Client: The target is a DUF4286 family protein from Shewanella.

Target sequence: MIIYQVDLKIKNEVLVEYLSWLKPHIEKMMTFQGFLNAELCERVDLIDKGFSHFSVIYHLISEVDLQAYFDTYAKAMRDEGSKRFGDACQASRTVYRVNMSIERD

Starting binder: SEEAFEKLIAMVRKMIAKYKGSPAAKLLEEALKALKEGDYRAFRRLIIALILAAANKDEEFRKSLKELFRAYLELEEEEEEEEESFSR

Folding the sequences together gives this model.
Amino acid sequence: MIIYQVDLKIKNEVLVEYLSWLKPHIEKMMTFQGFLNAELCERVDLIDKGFSHFSVIYHLISEVDLQAYFDTYAKAMRDEGSKRFGDACQASRTVYRVNMSIERD
Amino acid sequence: SEEAFEKLIAMVRKMIAKYKGSPAAKLLEEALKALKEGDYRAFRRLIIALILAAANKDEEFRKSLKELFRAYLELEEEEEEEEESFSR
């Protein structure tokens, strides 16, 4: 299990347009091999005047699937956002391997 | 300002009337209540929910949400400027 997390800092003046574009963009990501689910999250512990902070949290089957995404589609997918929104949205990315999951009884 | 707040209230009411009988109208009524109560966090959350529901399916509704959110941001900016002026 791999977590691919995309953190987004979005200027409020483009938030409506960005979220309207982002939803179908995430749906397209979910068509790629090994993508299991995605969660769109708003950060609630940060006050940053003029900006909204969101994260898209993708769960993938394996590192091999994520690497295949990076090798095949990632540049095109990233360009869709940056071409459309430029400096109005800044993105950063983090990858985690899930070593253990604990569930409530 | 009071004028900006009343403009925002009027815009939400206009959208409720325009989309009467739809699921969106129910969320807009909740947003209006939040606005009247001064619960801007709830208002914002409801607007985000409306944006995500409308996405690529209803361009006219999305444009109306864009105008509404811009009016909200203008109100927020005006109140900040007034507070800074008084804080000097």
């Amino acid at each position: 299990m791999i977590i691919y997390q995309v953190d987004l800092k979005i200027k409020n003046e483009v938030l409506v347009e960005y979220l309207s574009w982002l939803k179908p963009h995430i749906e397209k990501m979910m068509t790629f091999q090994g993508f299991l689910n995605a969660e769109l999250c708003e950060r609630v512990d940060l006050i940053d005047k003029g900006f909204s902070h969101f994260s898209v949290i993708y769960h993938l089957i394996s590192e091999v699937d994520l690497q295949a995404y990076f090798d095949t589609y990632a540049k095109a997918m990233r360009d869709e956002g940056s071409k459309r929104f430029g400096d109005a949205c800044q993105a950063s990315r983090t990858v985690y391997r899930v070593n253990m999951s604990i569930e409530r009884d | 300002s009071e004028e900006a707040f009343e403009k925002l209230i009027a815009m939400v009411r206009k959208m409720i009337a325009k989309y009467k009988g739809s699921p969106a109208a129910k969320l807009l009524e909740e947003a209006l209540k939040a606005l009247k109560e001064g619960d801007y966090r709830a208002f914002r959350r409801l607007i985000i929910a409306l944006i995500l529901a409308a996405a690529n399916k209803d361009e006219e509704f999305r444009k109306s949400l864009k105008e509404l959110f811009r009016a909200y941001l203008e109100l927020e900016e005006e109140e900040e400027e007034e507070e800074e002026s008084f804080s000097r």

All structures and outcomes here come from computation, not experiment.

Is predicted binding preserved, improved or reduced following the binder edits Ile51→Phe and Asn56→Ile?

Consultant: Greatly reduced. On helix 3, Phe51 keeps isoleucine's contacts with target Val16 and Leu19 and adds Ser20, while position 56 stops grazing target Ser20 and Pro24. Binder Leu52 loses its backbone hydrogen bond to target Lys23. The ring may crowd the helix, but either edit could be responsible.

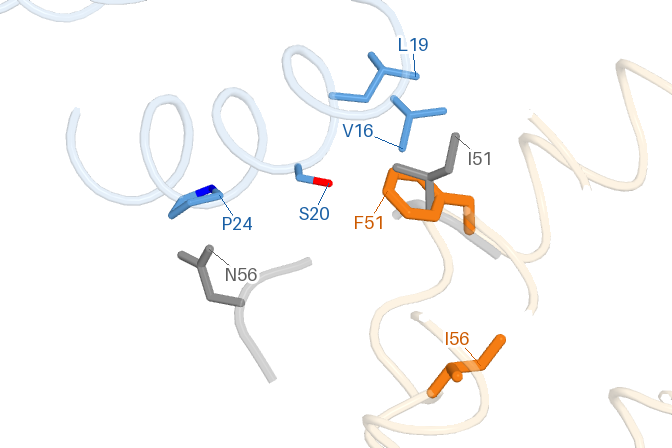
Ile51→Phe and Asn56→Ile near target Val16, Leu19, Ser20 and Pro24, with old side chains gray, new ones orange and target residues blue. In every panel, a dashed line is a polar contact in that particular model; the text counts only contacts that most of the models share.

Client: If the binder carried Arg44→His, would its predicted binding get stronger?

Consultant: No, it would weaken. Arg44, on helix 3, forms a salt bridge with target Glu42 and a hydrogen bond to target Ser52. Histidine, shorter and mostly uncharged, manages only a hydrogen bond to Glu42.

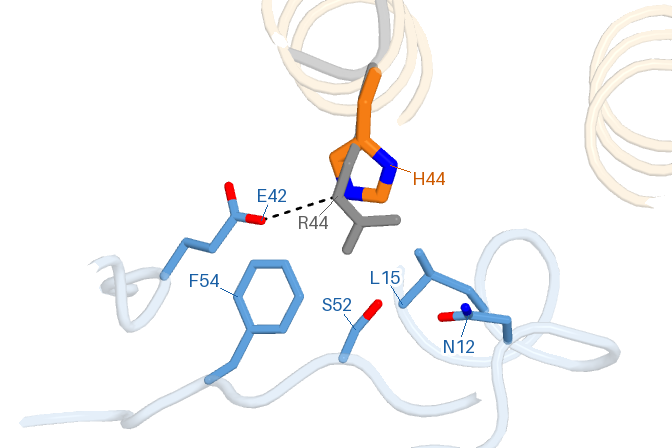
Arg44→His near target Glu42, Ser52 and Phe54.

Client: Where does Ile51→Thr land in the predictions, relative to the working design?

Consultant: Above it, so the edit stays. Threonine retains target Val16 and Leu19 and adds Ser20, though binder Lys66 lets go of Val16. A small branched side chain with a hydroxyl plausibly suits this partly polar patch.

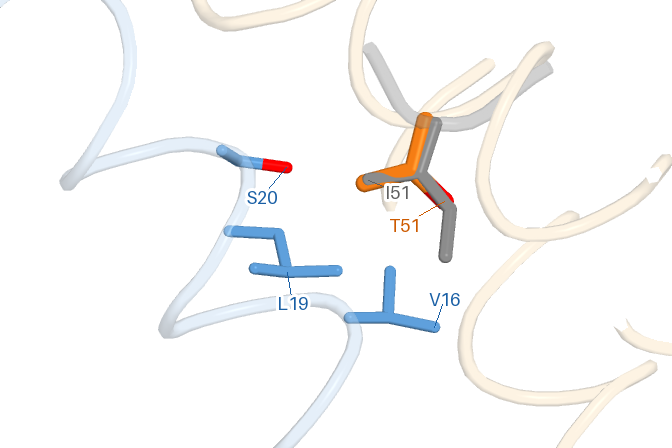
Ile51→Thr beside target Val16, Leu19 and Ser20.

Client: What happens to predicted binding with Phe69→Glu?

Consultant: It is reduced. Phe69, on helix 4, rests against target Asn12, Leu15 and Val16. Glutamate keeps the latter two and hydrogen-bonds to Val16's backbone, but a charge is probably a poor replacement for a ring on this hydrophobic surface.

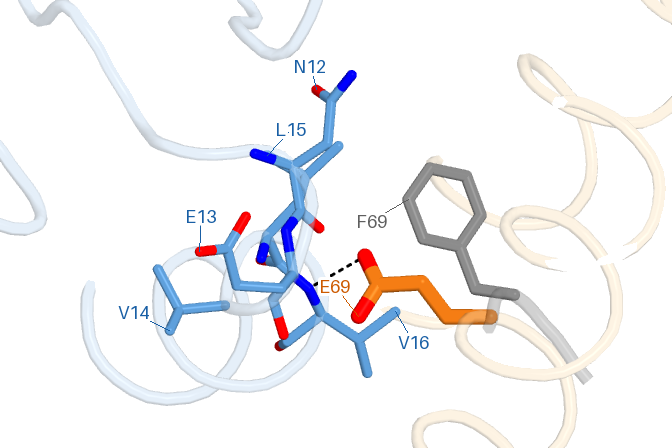
Phe69→Glu near target Asn12, Leu15 and Val16.

Client: Would Lys66→Val with Arg70→Leu strengthen predicted binding?

Consultant: Yes, and both join the working design. On helix 4, Val66 gives up lysine's salt bridge to target Glu17 but touches both Glu17 and Val16. Leu70 meets target Glu13, where arginine had no lasting contact, and binder Asn56 settles against target Pro24. Added packing seems to outweigh the lost charge pair, though neither edit can be credited alone.

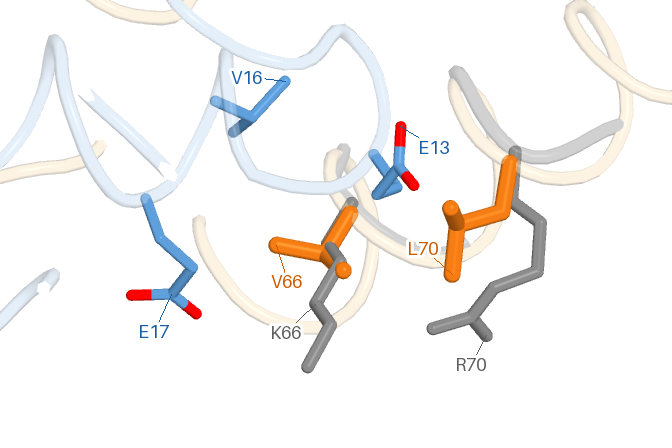
Lys66→Val and Arg70→Leu facing target Glu13, Val16 and Glu17.

Client: Where is Ile47→Phe with Thr51→Ser predicted to land?

Consultant: Far below the working design. On helix 3, Phe47 presses on target Val16, which isoleucine only brushed, while Ser51 loses target Ser20. Binder Leu52 and Leu65 gain packing, but the hydrogen bond to target Lys23 goes, as do binder Asn56's contact with Pro24 and binder Arg62's with Ser20. The pair may shift how the binder sits.

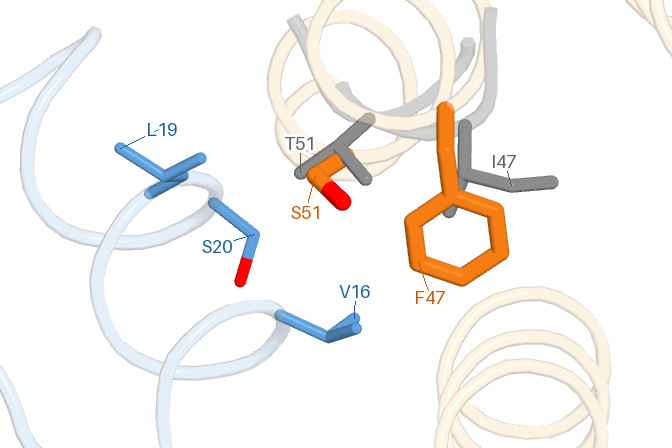
Thr51→Ser and Ile47→Phe near target Val16, Leu19 and Ser20.

Client: Does Ala24→Glu preserve, improve or reduce predicted binding?

Consultant: It roughly preserves it. Neither residue at this helix 2 position engages the target, and the working design keeps alanine.

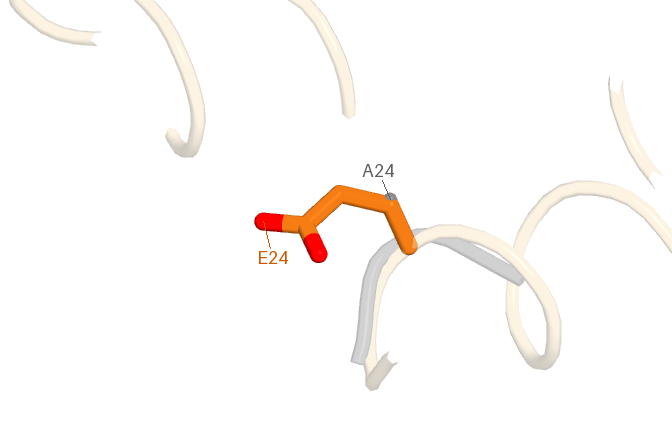
Ala24→Glu, with no target residue close enough to draw.

Client: With Ala53→Pro and Arg62→Phe, would modelled binding get stronger?

Consultant: No, it would weaken sharply. Phe62, on helix 4, still touches target Ser20 but forfeits arginine's salt bridge to target Glu17. Pro53 skims target Lys23 as alanine did, yet proline could distort helix 3. Either might contribute.

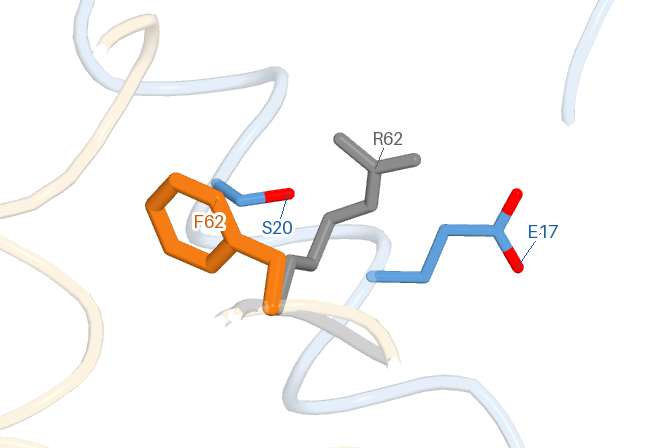
Arg62→Phe beside target Glu17 and Ser20.

Client: How does Tyr19→His with Ser87→Asn compare with the working design?

Consultant: On par in the predictions, and neither is kept. These positions, on helices 1 and 4, make no steady target contact before or after.

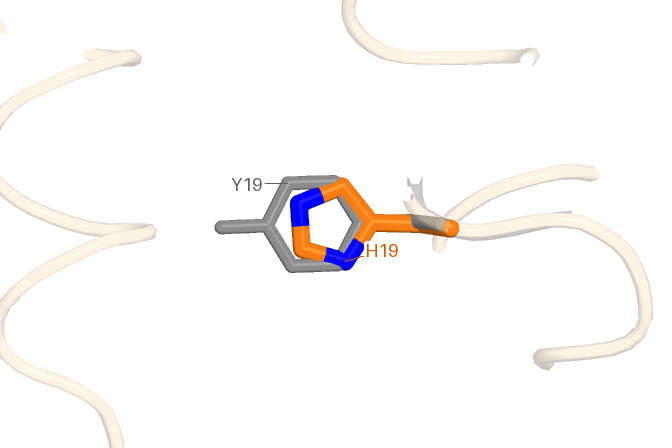
Tyr19→His, with no target residue within drawing range.

Client: How does predicted binding respond to Arg44→Ser and Phe69→Val?

Consultant: It is reduced. Ser44 loses both of arginine's links, to target Glu42 and Ser52, and Val69 keeps target Val16 but drops Leu15. Binder Leu65 picks up Val16, while binder Asn56 and Arg62 lose packing. Both replacements look too short, though their effects can't be separated.

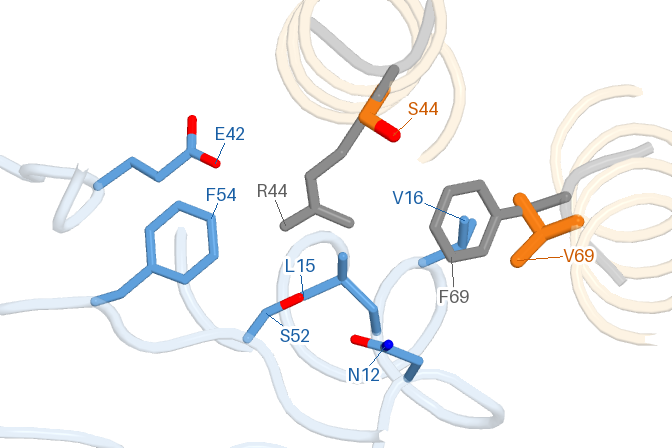
Phe69→Val and Arg44→Ser near target Leu15, Val16, Glu42 and Ser52.

Client: If the binder carried Asn56→Leu, would you expect tighter binding?

Consultant: No, I would expect it to weaken. Leucine keeps asparagine's contact with target Pro24 and adds Ser20, so the contacts don't explain the decline.

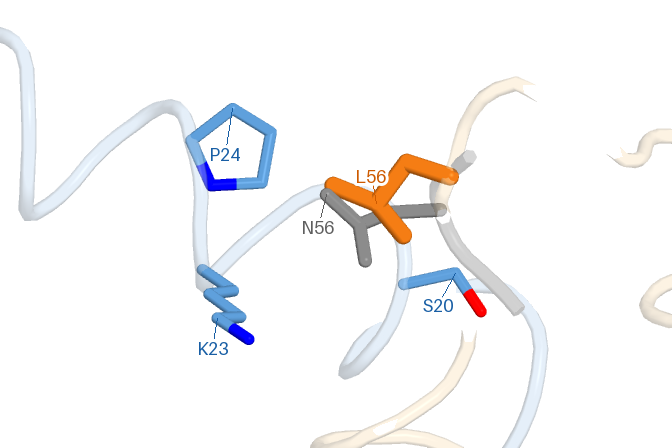
Asn56→Leu near target Ser20, Lys23 and Pro24.

Client: Where do the predictions place Phe69→Gly?

Consultant: Far below the working design. Glycine loses target Leu15 and hardly reaches Val16, and a new hydrogen bond from binder Asn56 to target Glu27 doesn't compensate. Removing the ring probably leaves a hollow and may loosen helix 4.

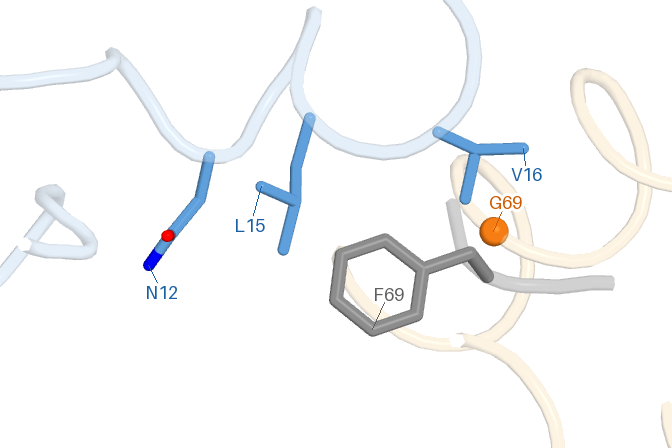
Phe69→Gly near target Asn12, Leu15 and Val16.

Client: Is predicted binding preserved, improved or reduced following Ala53→Ser and Leu73→Asn?

Consultant: About preserved, and the working design stands. Ser53 still grazes target Lys23. On helix 4, Asn73 replaces packing against target Asn12 with a hydrogen bond to its backbone. Binder Asn56 trades target Pro24 for a hydrogen bond to Ser20, and binder Leu65 gains Val16. These exchanges may balance out.

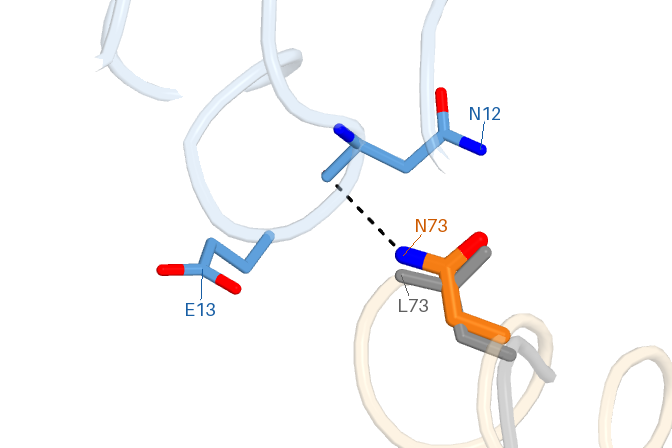
Leu73→Asn beside target Asn12 and Glu13.

Client: Would Thr51→Asn with Val66→Tyr make modelled binding stronger?

Consultant: No, much weaker. Asn51 hydrogen-bonds to target Ser20 and the Val16 backbone but loses Leu19. Tyr66 keeps target Val16 and loses Glu17. The new bonds apparently cannot make up for the combined changes in fit.

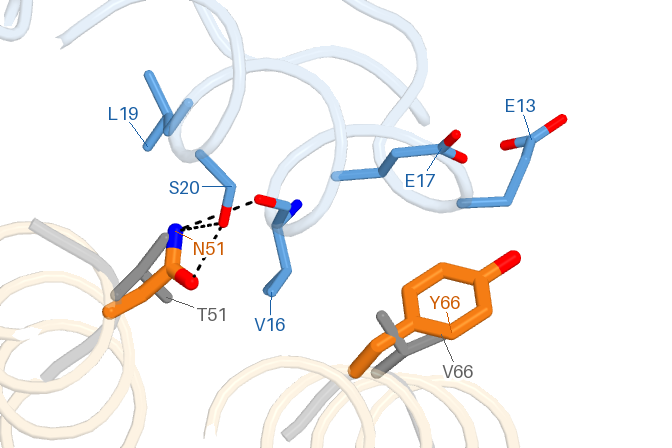
Thr51→Asn and Val66→Tyr near target Val16, Glu17, Leu19 and Ser20.

Client: Where is the candidate with Val66→Phe alone predicted to land?

Consultant: Below the working design. Like tyrosine, phenylalanine touches target Val16 but loses Glu17, suggesting that a ring fits here less well than compact valine.

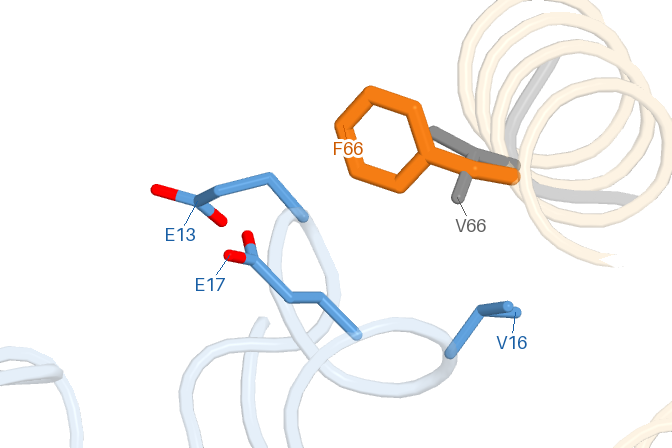
Val66→Phe near target Glu13, Val16 and Glu17.

Client: What does Leu73→Trp do to predicted binding?

Consultant: It reduces it. Tryptophan keeps target Asn12 and adds Glu13 and Gly50, but binder Glu80 loses its salt bridge to target Lys49, and binder Asn56 leaves target Pro24. The bulk may nudge the binder out of position.

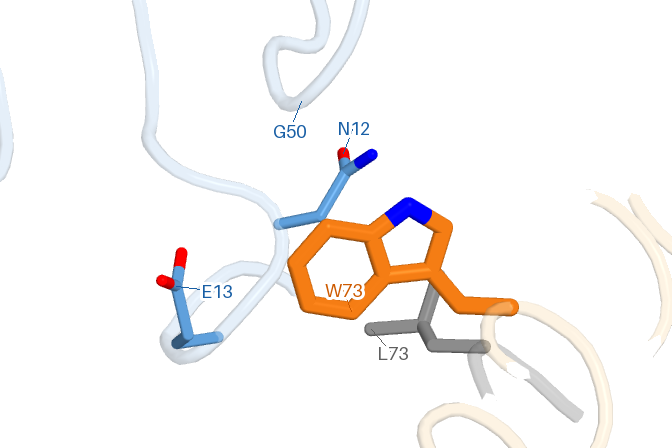
Leu73→Trp beside target Asn12, Glu13 and Gly50.

Client: If the binder carried Leu52→Asn, would its predicted binding get stronger?

Consultant: No, it would weaken greatly. The backbone hydrogen bond to target Lys23 survives, but this helix 3 position no longer packs against target Leu40, and binder Asn56 loses target Pro24. The hydrophobic side chain evidently matters.

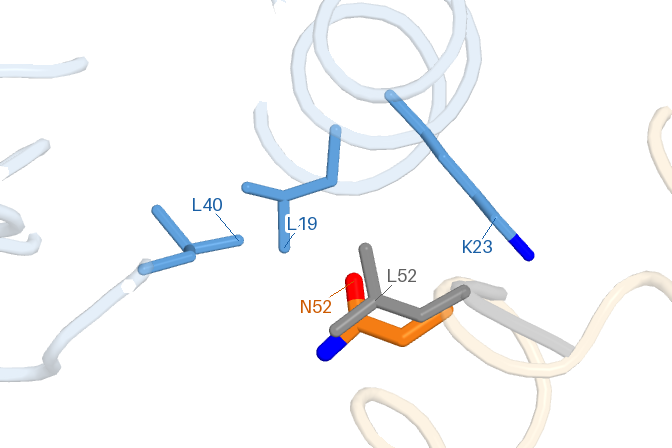
Leu52→Asn near target Leu19, Lys23 and Leu40.

Client: Which design comes out best overall?

Consultant: The one carrying Ile51→Thr, Lys66→Val and Arg70→Leu. It is predicted to bind far better than the start, with a confidently modelled interface.

Its sequence: SEEAFEKLIAMVRKMIAKYKGSPAAKLLEEALKALKEGDYRAFRRLIIALTLAAANKDEEFRKSLVELFLAYLELEEEEEEEEESFSR

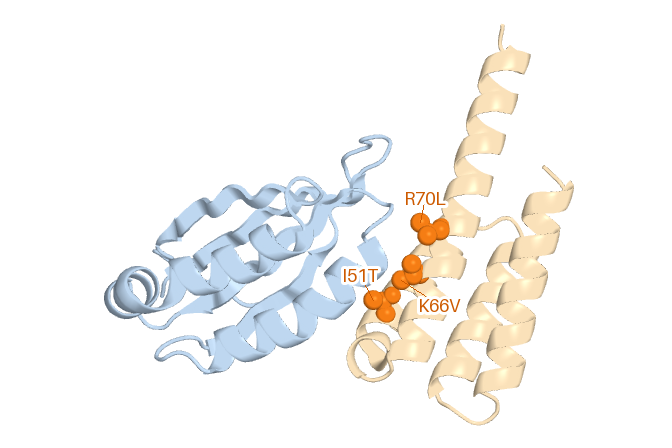
The final complex, with the target pale blue, the binder pale orange and side chains that differ from the start as orange spheres.

Client: What does this target want from a binder?

Consultant: The predictions favor hydrophobic packing from helices 3 and 4: binder Ile48 on target Leu15 and Leu19, Leu52 on target Leu40, and the Phe69 ring on target Leu15 and Val16. They favor compact, branched Thr51 against target Val16, Leu19 and Ser20, and the pairing of Val66 and Leu70 along target Val16, Glu17 and Glu13.

Around this, binder Arg44, Arg62 and Glu80 form salt bridges with target Glu42, Glu17 and Lys49, respectively, though only Arg44's value is shown by a single edit. At binder position 56, asparagine is preferred to leucine, while 73 appears to accept leucine or asparagine.

The predictions argue against rings at binder positions 66 and 73, a polar residue at 52, shortening Arg44, and shrinking or charging Phe69. Extra contacts or hydrogen bonds alone are no guarantee of better predicted binding.